Biochemist: A tryptophan sits on a loop of Hcp, the type VI secretion system tube protein, beside strands ringed with charged residues. What does this site want from a nanobody?

The target sequence is MAYDSYMQVSNGIEGESTAKGYEKWIKLYSYSFSSSNPSTVSSGSTGLSSGRTSVSSFSCTMKREKATPQLFGFMTSGQHIDKIIVHLTKNVGAKGAVQKPFEIYTFDNCLVEHVDWSGSGGEDEPFSNVSFAYAKVTVHYEQQDTKGGTVGKPVEASFDQTTVEVA

The starting nanobody is EVQLVESGGGVVQPGRSLRLSCAASGFTFSDYDMHWVRQAPGKGLEWIGNILYYGDTLYNPSLKSLVTISRDDSTNTLYLQMNSLRAEDTAIYYCARADVGSRWGNADYWGKGTLVTVSS

The predicted pose of the binder on its target:
């Protein structure tokens, strides 16, 4: 079952998507971020303890479009991005249906860490890898039936790096 | 029938705050993104911001420090809080409904608008 990923960036950064429902979003061709909380096992005891949670940057791949140099400009100037929103959705542009994403990532208080400028002859168009640091991430998931209708209550969790360090 | 009715407009002095409401009916409000858009006299439409169906907000960068958008799905009501109003904020304020992810230019239903006049 195929799905699409779209990203919206605040602070006036617009993409070139023409997909219905995601006009001027940035289509993502890959994305990743991860989190971990390592465990510690003492060699002289039976104790097991958890460490401090850490999260990776949010990394993605996008086609070269007008948003790419804007993201580069934010990176080189250190400008803050208030919010980055990623939707994972199926059947974008399906006629007559209200199409909700089944998974949403929201990154608050972001900085652009990386924008690459690469390409290869023989490809239809160039792509860029882009990554972001963020203060907080929220994951929102909605179980859907086979027709795209929501099943049950949404499930949500978040992690705020700033409050964990202070507390 | 889909209806969007804005209210809360009027004459207000510079520096004051104002909250606008948009009452929605005829559709499942919690399934849609909602937008606020304004039009100053003699000017084109200016997007203020939106609130997504699940509650995230995005704002026009030029207005982000002055406005807050919220929604109450239990009363089917969209709100725009505006602070530190200036004469250039005089405009007709519209609420608009959009499919999830859609920009305001693709909104399918609009209210009739409510006039806000900022004058001393």

Structural biologist: The structures and binding outcomes here are all computational estimates, and none has been measured. Numbering runs sequentially along each chain and follows no antibody scheme.

That tryptophan is Hcp W25, and the nanobody's CDR3 lies along its loop. CDR2 covers the strands carrying Hcp K83, I85 and I104, while CDR1 reaches Hcp V98 and K100. The starting design is the current lead until a candidate beats it.

Biochemist: What happens with Y53→L/V100→N, in CDR2 and CDR3?

Structural biologist: The calculation strongly disfavors it. Binder Y53 lies against Hcp K100, P101 and I104 and hydrogen-bonds to E142, while binder V100 rests on Hcp P101. The candidate cannot be placed reliably on the target. Leucine lacks tyrosine's ring and hydroxyl, but either change could be responsible.

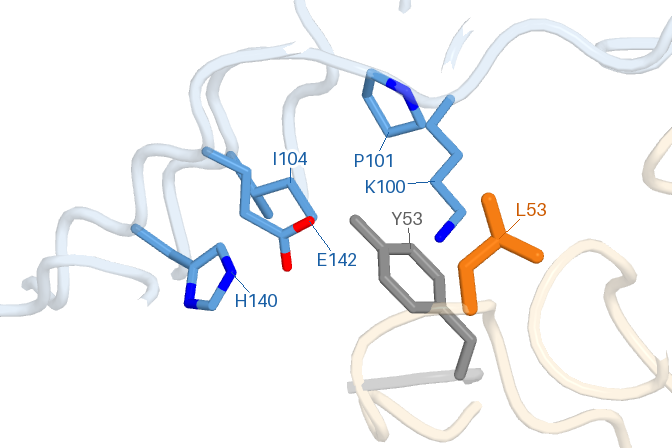
Y53→L beside Hcp K100, P101, I104 and E142, with the old side chain gray, the new one orange and target residues blue. Only one of the repeated predictions is pictured each time, with dashes for its possible hydrogen bonds; a bond that most other predictions lack is treated as absent in the text.

Biochemist: And S102→N, in CDR3?

Structural biologist: It is predicted to impair binding severely. The serine's backbone hydrogen-bonds to the backbone of Hcp G21, and with asparagine no dependable complex emerges. Such a close approach may leave little room for a larger side chain.

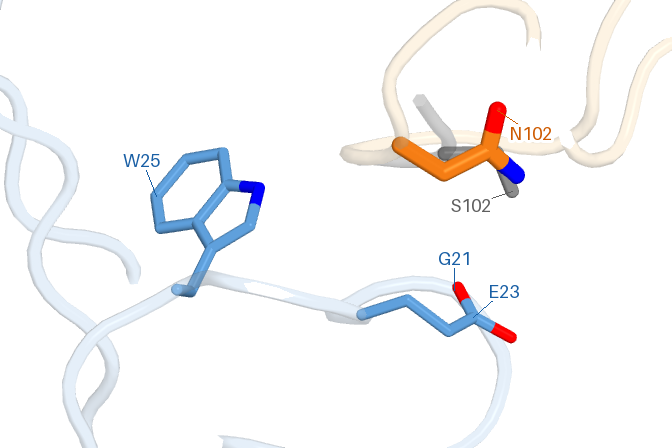
S102→N with Hcp G21, E23 and W25.

Biochemist: How does V100→F fare?

Structural biologist: It is expected to hurt. Phenylalanine extends valine's contact with Hcp P101 to V98, Q99 and K100. However, binder Y32 leaves Hcp V98, and binder R103 loses its hydrogen bond to the Hcp K24 backbone. The ring seems to gain its contacts at the expense of others.

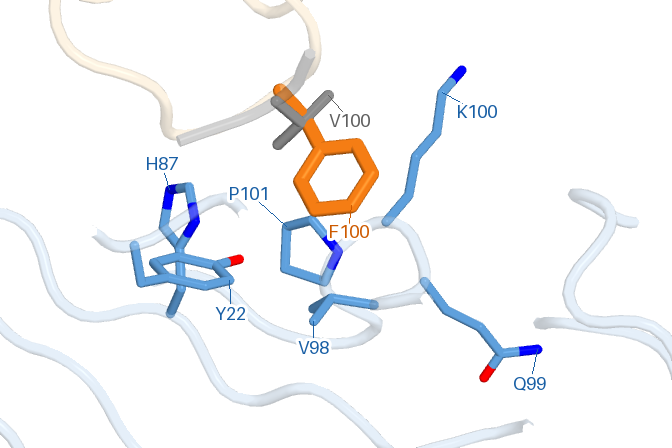
V100→F with Hcp V98, Q99, K100 and P101.

Biochemist: What about Y53→H/G101→A?

Structural biologist: That pair is heavily disfavored by the calculation, and its placement is uncertain. Histidine probably cannot reproduce tyrosine's reach to Hcp E142. Binder G101, in CDR3, hydrogen-bonds through its backbone to Hcp W25, where an added methyl might crowd the fit. The two effects cannot be separated.

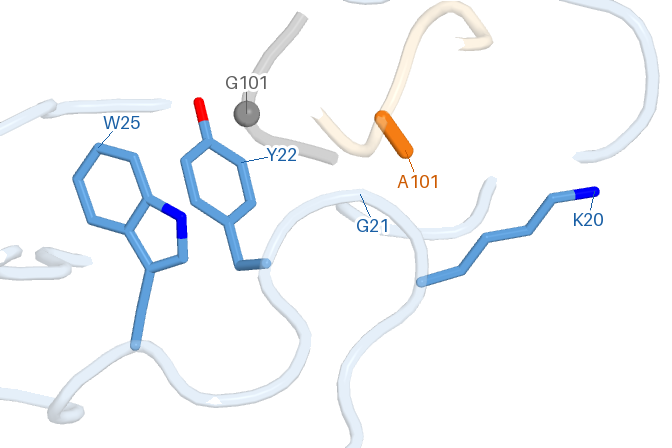
G101→A laid onto the earlier design's pose, with Hcp G21, Y22 and W25.

Biochemist: Suppose CDR2 takes D56→F.

Structural biologist: Predicted binding suffers badly. The aspartate forms a salt bridge with Hcp K83, touches I85 and hydrogen-bonds to T106. Phenylalanine yields no trustworthy arrangement, perhaps because a bulky ring suits this partly polar spot poorly.

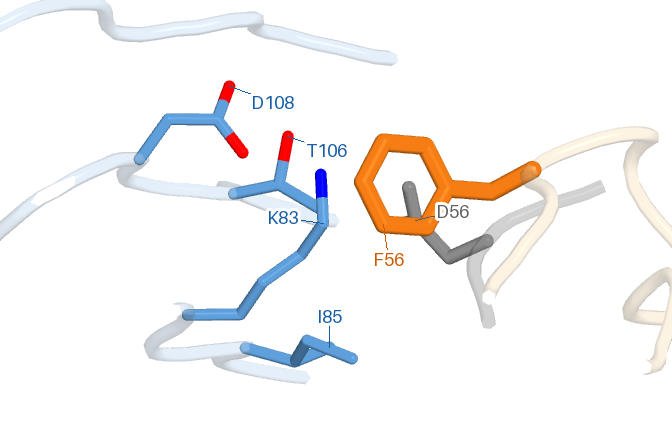
D56→F with Hcp K83, I85, T106 and D108.

Biochemist: What does G105→E do in CDR3?

Structural biologist: It is predicted to improve binding greatly, and this candidate becomes the current lead. Neither residue keeps a steady contact with Hcp. Elsewhere, binder R103 gains a salt bridge to Hcp E14 and loses its bond to the K24 backbone. Binder L52 slips off Hcp I85, and binder N106 loses its hydrogen bond to Hcp E23. Replacing a flexible glycine may reshape the loop, but the contacts do not fully explain the gain.

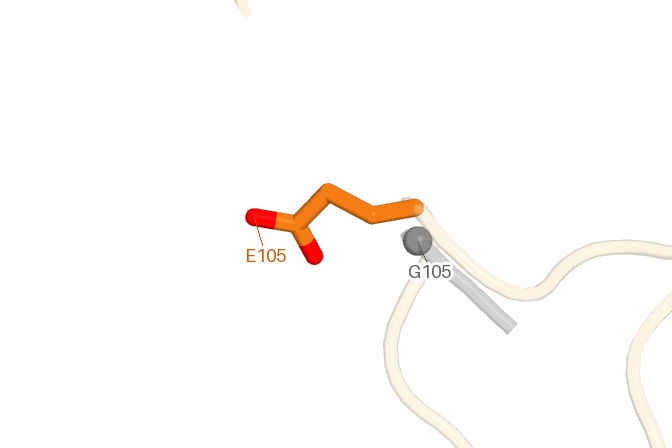
G105→E, with no Hcp residue near enough to draw.

Biochemist: With E105 carried forward, how about V100→T?

Structural biologist: Predicted binding is essentially unchanged, so valine stays. In the current lead it only grazes Hcp, around Y22, H87 and P101, and the similarly shaped threonine does much the same. Binder Y53 leaves Hcp I104 and binder R103 nears the like-charged Hcp K24, with no evident net cost.

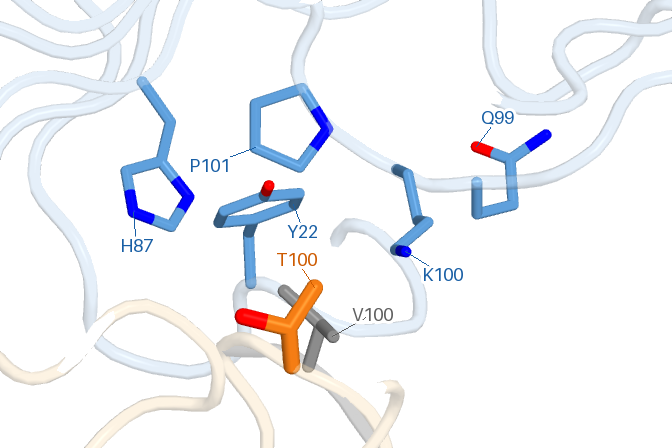
V100→T with Hcp Y22, H87, Q99 and P101.

Biochemist: And Y32→Q/N106→G, in CDR1 and CDR3?

Structural biologist: The calculation disfavors it. Binder Y32 leans on Hcp V98 and binder N106 brushes Hcp E23, whereas neither replacement holds a contact. Binder Y53 also loses Hcp I104. The missing ring, a looser CDR3, or both could account for it.

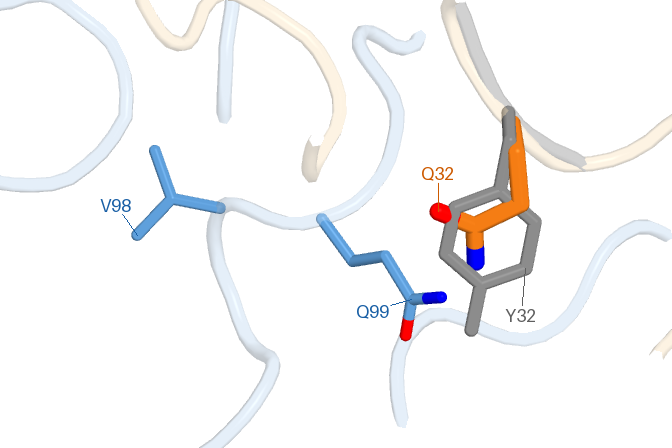
Y32→Q with Hcp V98 and Q99.

Biochemist: What comes of S30→M/D31→S, both in CDR1?

Structural biologist: It is expected to hurt a great deal. Binder position 30 only skims Hcp K100 with either side chain. Binder D31, though, forms a salt bridge with that lysine, which serine cannot replace. Binder L58 also loses Hcp S10. The lost charge is a plausible cause, though it is not tested alone.

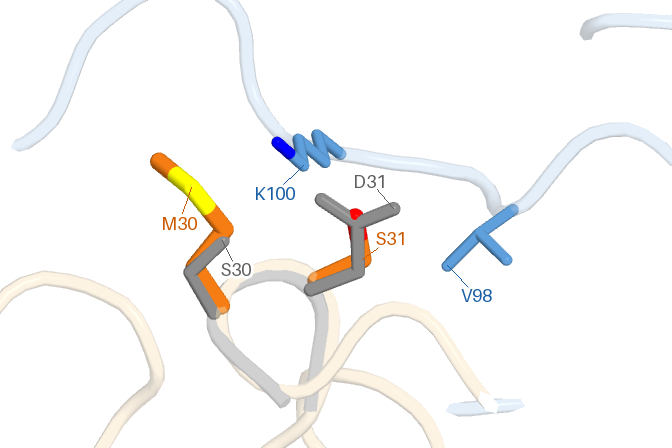
S30→M/D31→S with Hcp V98 and K100.

Biochemist: How does V100→L compare with the current lead?

Structural biologist: It is strongly disfavored by the calculation. Leucine presses on Hcp K100, which valine only grazes, but binder Y32 and L58 lose Hcp V98 and S10, respectively. Alongside the phenylalanine and threonine results, this suggests the position prefers a compact, beta-branched side chain.

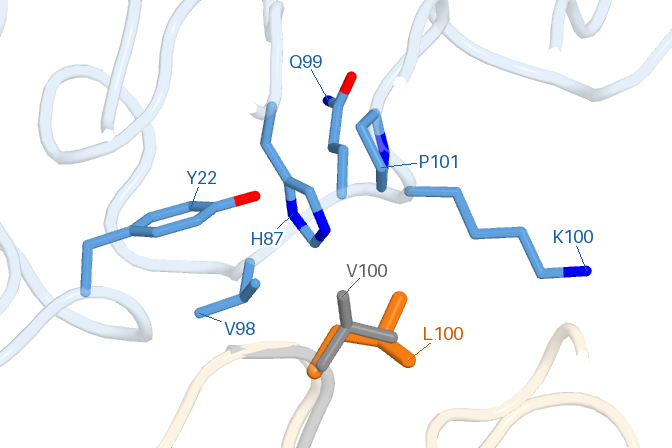
V100→L with Hcp V98, Q99, K100 and P101.

Biochemist: What about Y53→W?

Structural biologist: A large loss of binding is predicted, with no credible placement on Hcp. Tryptophan is aromatic too, but it is bulkier and lacks the hydroxyl. Tyrosine seems particularly suited to lying along Hcp K100 and P101 while bonding to E142.

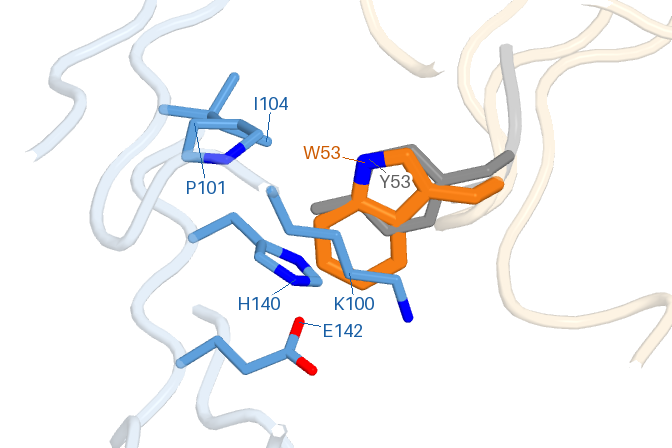
Y53→W with Hcp K100, P101, I104 and E142.

Biochemist: And T57→A/N106→D, in CDR2 and CDR3?

Structural biologist: This candidate is predicted to impair binding sharply. Binder position 57 stays in glancing contact with Hcp K83, while the new aspartate puts a negative charge near Hcp E23. Binder L52 regains Hcp I85, but binder L58 loses Hcp S10. Repulsion is a reasonable inference, though alanine may contribute.

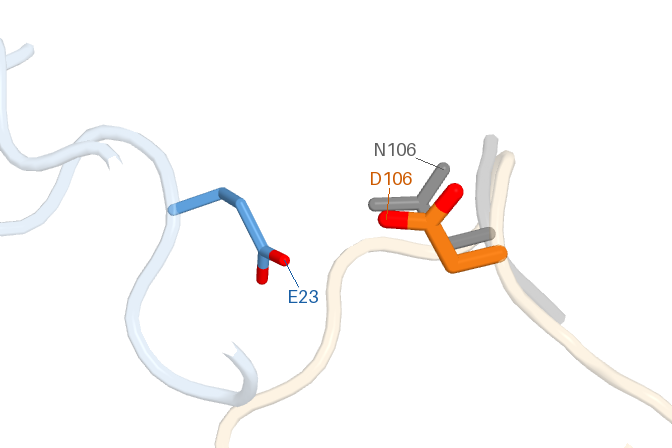
N106→D with Hcp E23.

Biochemist: Where does D56→E/L58→N, in CDR2, land?

Structural biologist: It is expected to hurt severely. Glutamate keeps the salt bridge to Hcp K83 but gives up I85 and T106 and approaches the negative D108. Binder L58 nestles among Hcp Q8, S10, K83 and I85, while asparagine hardly reaches K83 and I85. Framework P61 also leaves Hcp N11. New contacts, including a salt bridge from binder D99 to Hcp K20, apparently fail to compensate.

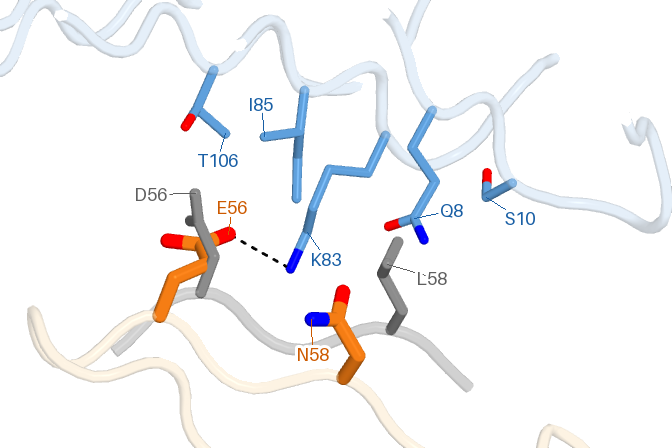
D56→E/L58→N with Hcp Q8, S10, K83, I85 and T106.

Biochemist: What happens with D56→S?

Structural biologist: The calculation favors it, and it joins E105 in the current lead. Serine trades the salt bridge for a hydrogen bond to Hcp K83 and relinquishes the close contacts with I85 and T106. Binder Y54 now settles against Hcp H87, although binder Y32 loses Hcp V98. The charge appears dispensable here, and a smaller polar residue may let CDR2 seat better.

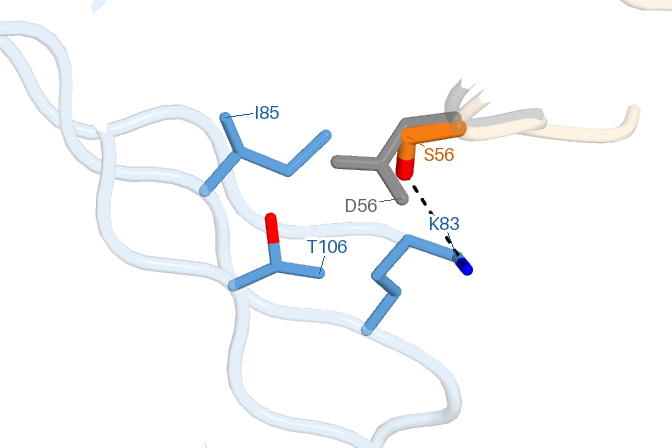
D56→S with Hcp K83, I85 and T106.

Biochemist: How about L52→F/T57→S, in the same loop?

Structural biologist: It is expected to help, and both changes enter the current lead. Just before the change, binder L52 rests on Hcp I85 alone, whereas phenylalanine spans W25, I85 and H87. Binder position 57 still only brushes Hcp K83. An aromatic ring plausibly fills that patch better, but no candidate separates the two changes.

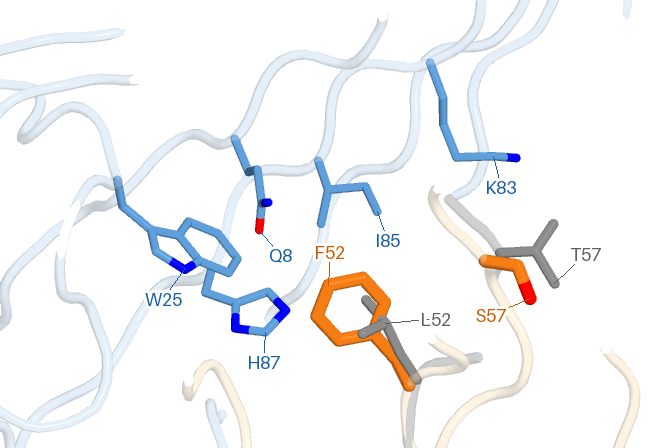
L52→F/T57→S with Hcp W25, K83, I85 and H87.

Biochemist: And S56→Y/S102→T?

Structural biologist: The pair is heavily disfavored by the calculation. Binder S56 by now only skims Hcp K83, I85 and T106, while tyrosine lies against them and hydrogen-bonds to D108. Threonine, meanwhile, loses the backbone hydrogen bond to Hcp G21. That loss, the bulk at position 56, or both may outweigh the added contacts.

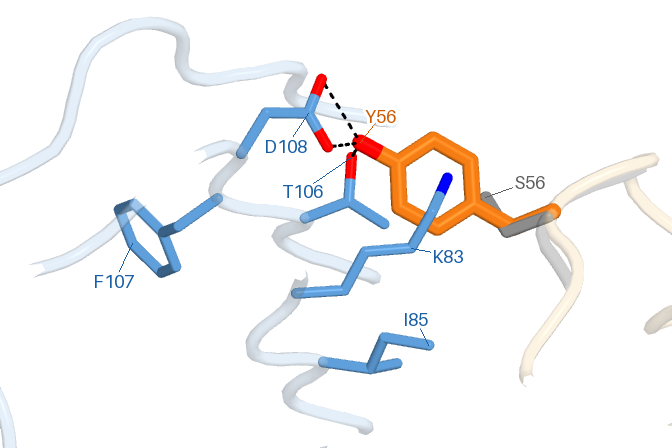
S56→Y with Hcp K83, I85, T106 and D108.

Biochemist: What does Y54→W do in CDR2?

Structural biologist: It is predicted to impair binding greatly. The tyrosine sits against Hcp H87 and I104 and hydrogen-bonds to the histidine. Tryptophan gives no reliable complex, possibly because its larger ring system cannot reproduce that fit.

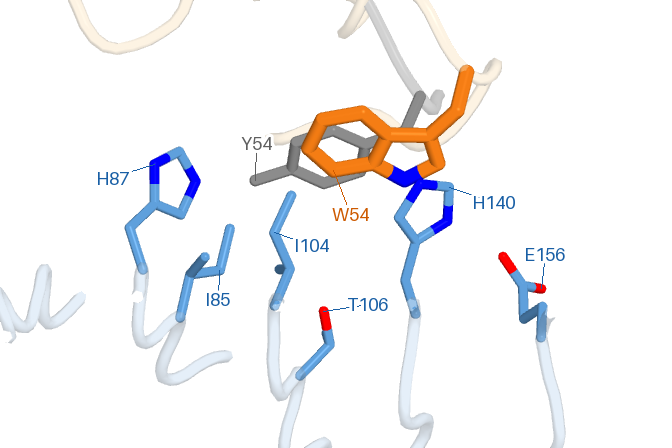
Y54→W with Hcp I85, H87, I104 and T106.

Biochemist: Which design is best overall?

Structural biologist: The one carrying L52→F/D56→S/T57→S/G105→E. The calculation strongly favors it over the start, and its interface is predicted with confidence.

Its sequence is EVQLVESGGGVVQPGRSLRLSCAASGFTFSDYDMHWVRQAPGKGLEWIGNIFYYGSSLYNPSLKSLVTISRDDSTNTLYLQMNSLRAEDTAIYYCARADVGSRWENADYWGKGTLVTVSS

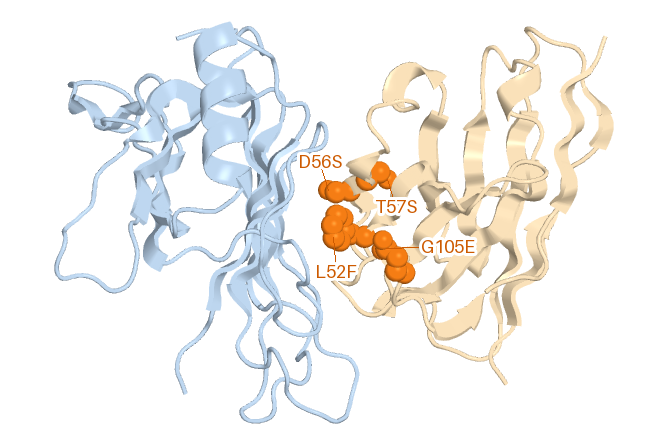
The whole final complex, with Hcp pale blue, the nanobody pale orange and the side chains that differ from the start as orange spheres.

Biochemist: So what does this target want from a binder?

Structural biologist: The predictions favor an aromatic CDR2, with F52 over Hcp W25, I85 and H87, Y53 bonded to Hcp E142, and Y54 bonded to Hcp H87. Beside them they favor a small polar serine at position 56 and retain the hydrophobic L58.

Around that core, binder D31 pairs with Hcp K100, binder Y32 meets Hcp V98, and framework P61 and K64 meet Hcp N11 and D82. In CDR3, the favored design keeps the small G101 and S102 for backbone bonds to Hcp W25 and G21, and pairs R103 with Hcp E14. Valine or threonine suits position 100, and glutamate at 105 appears to help indirectly.

The predictions argue against tryptophan at binder positions 53 and 54, and against extra bulk at 56, 100 or 102. Less certainly, since these changes come only in pairs, they discourage removing binder D31, Y32 or L58, or placing an acid beside Hcp E23.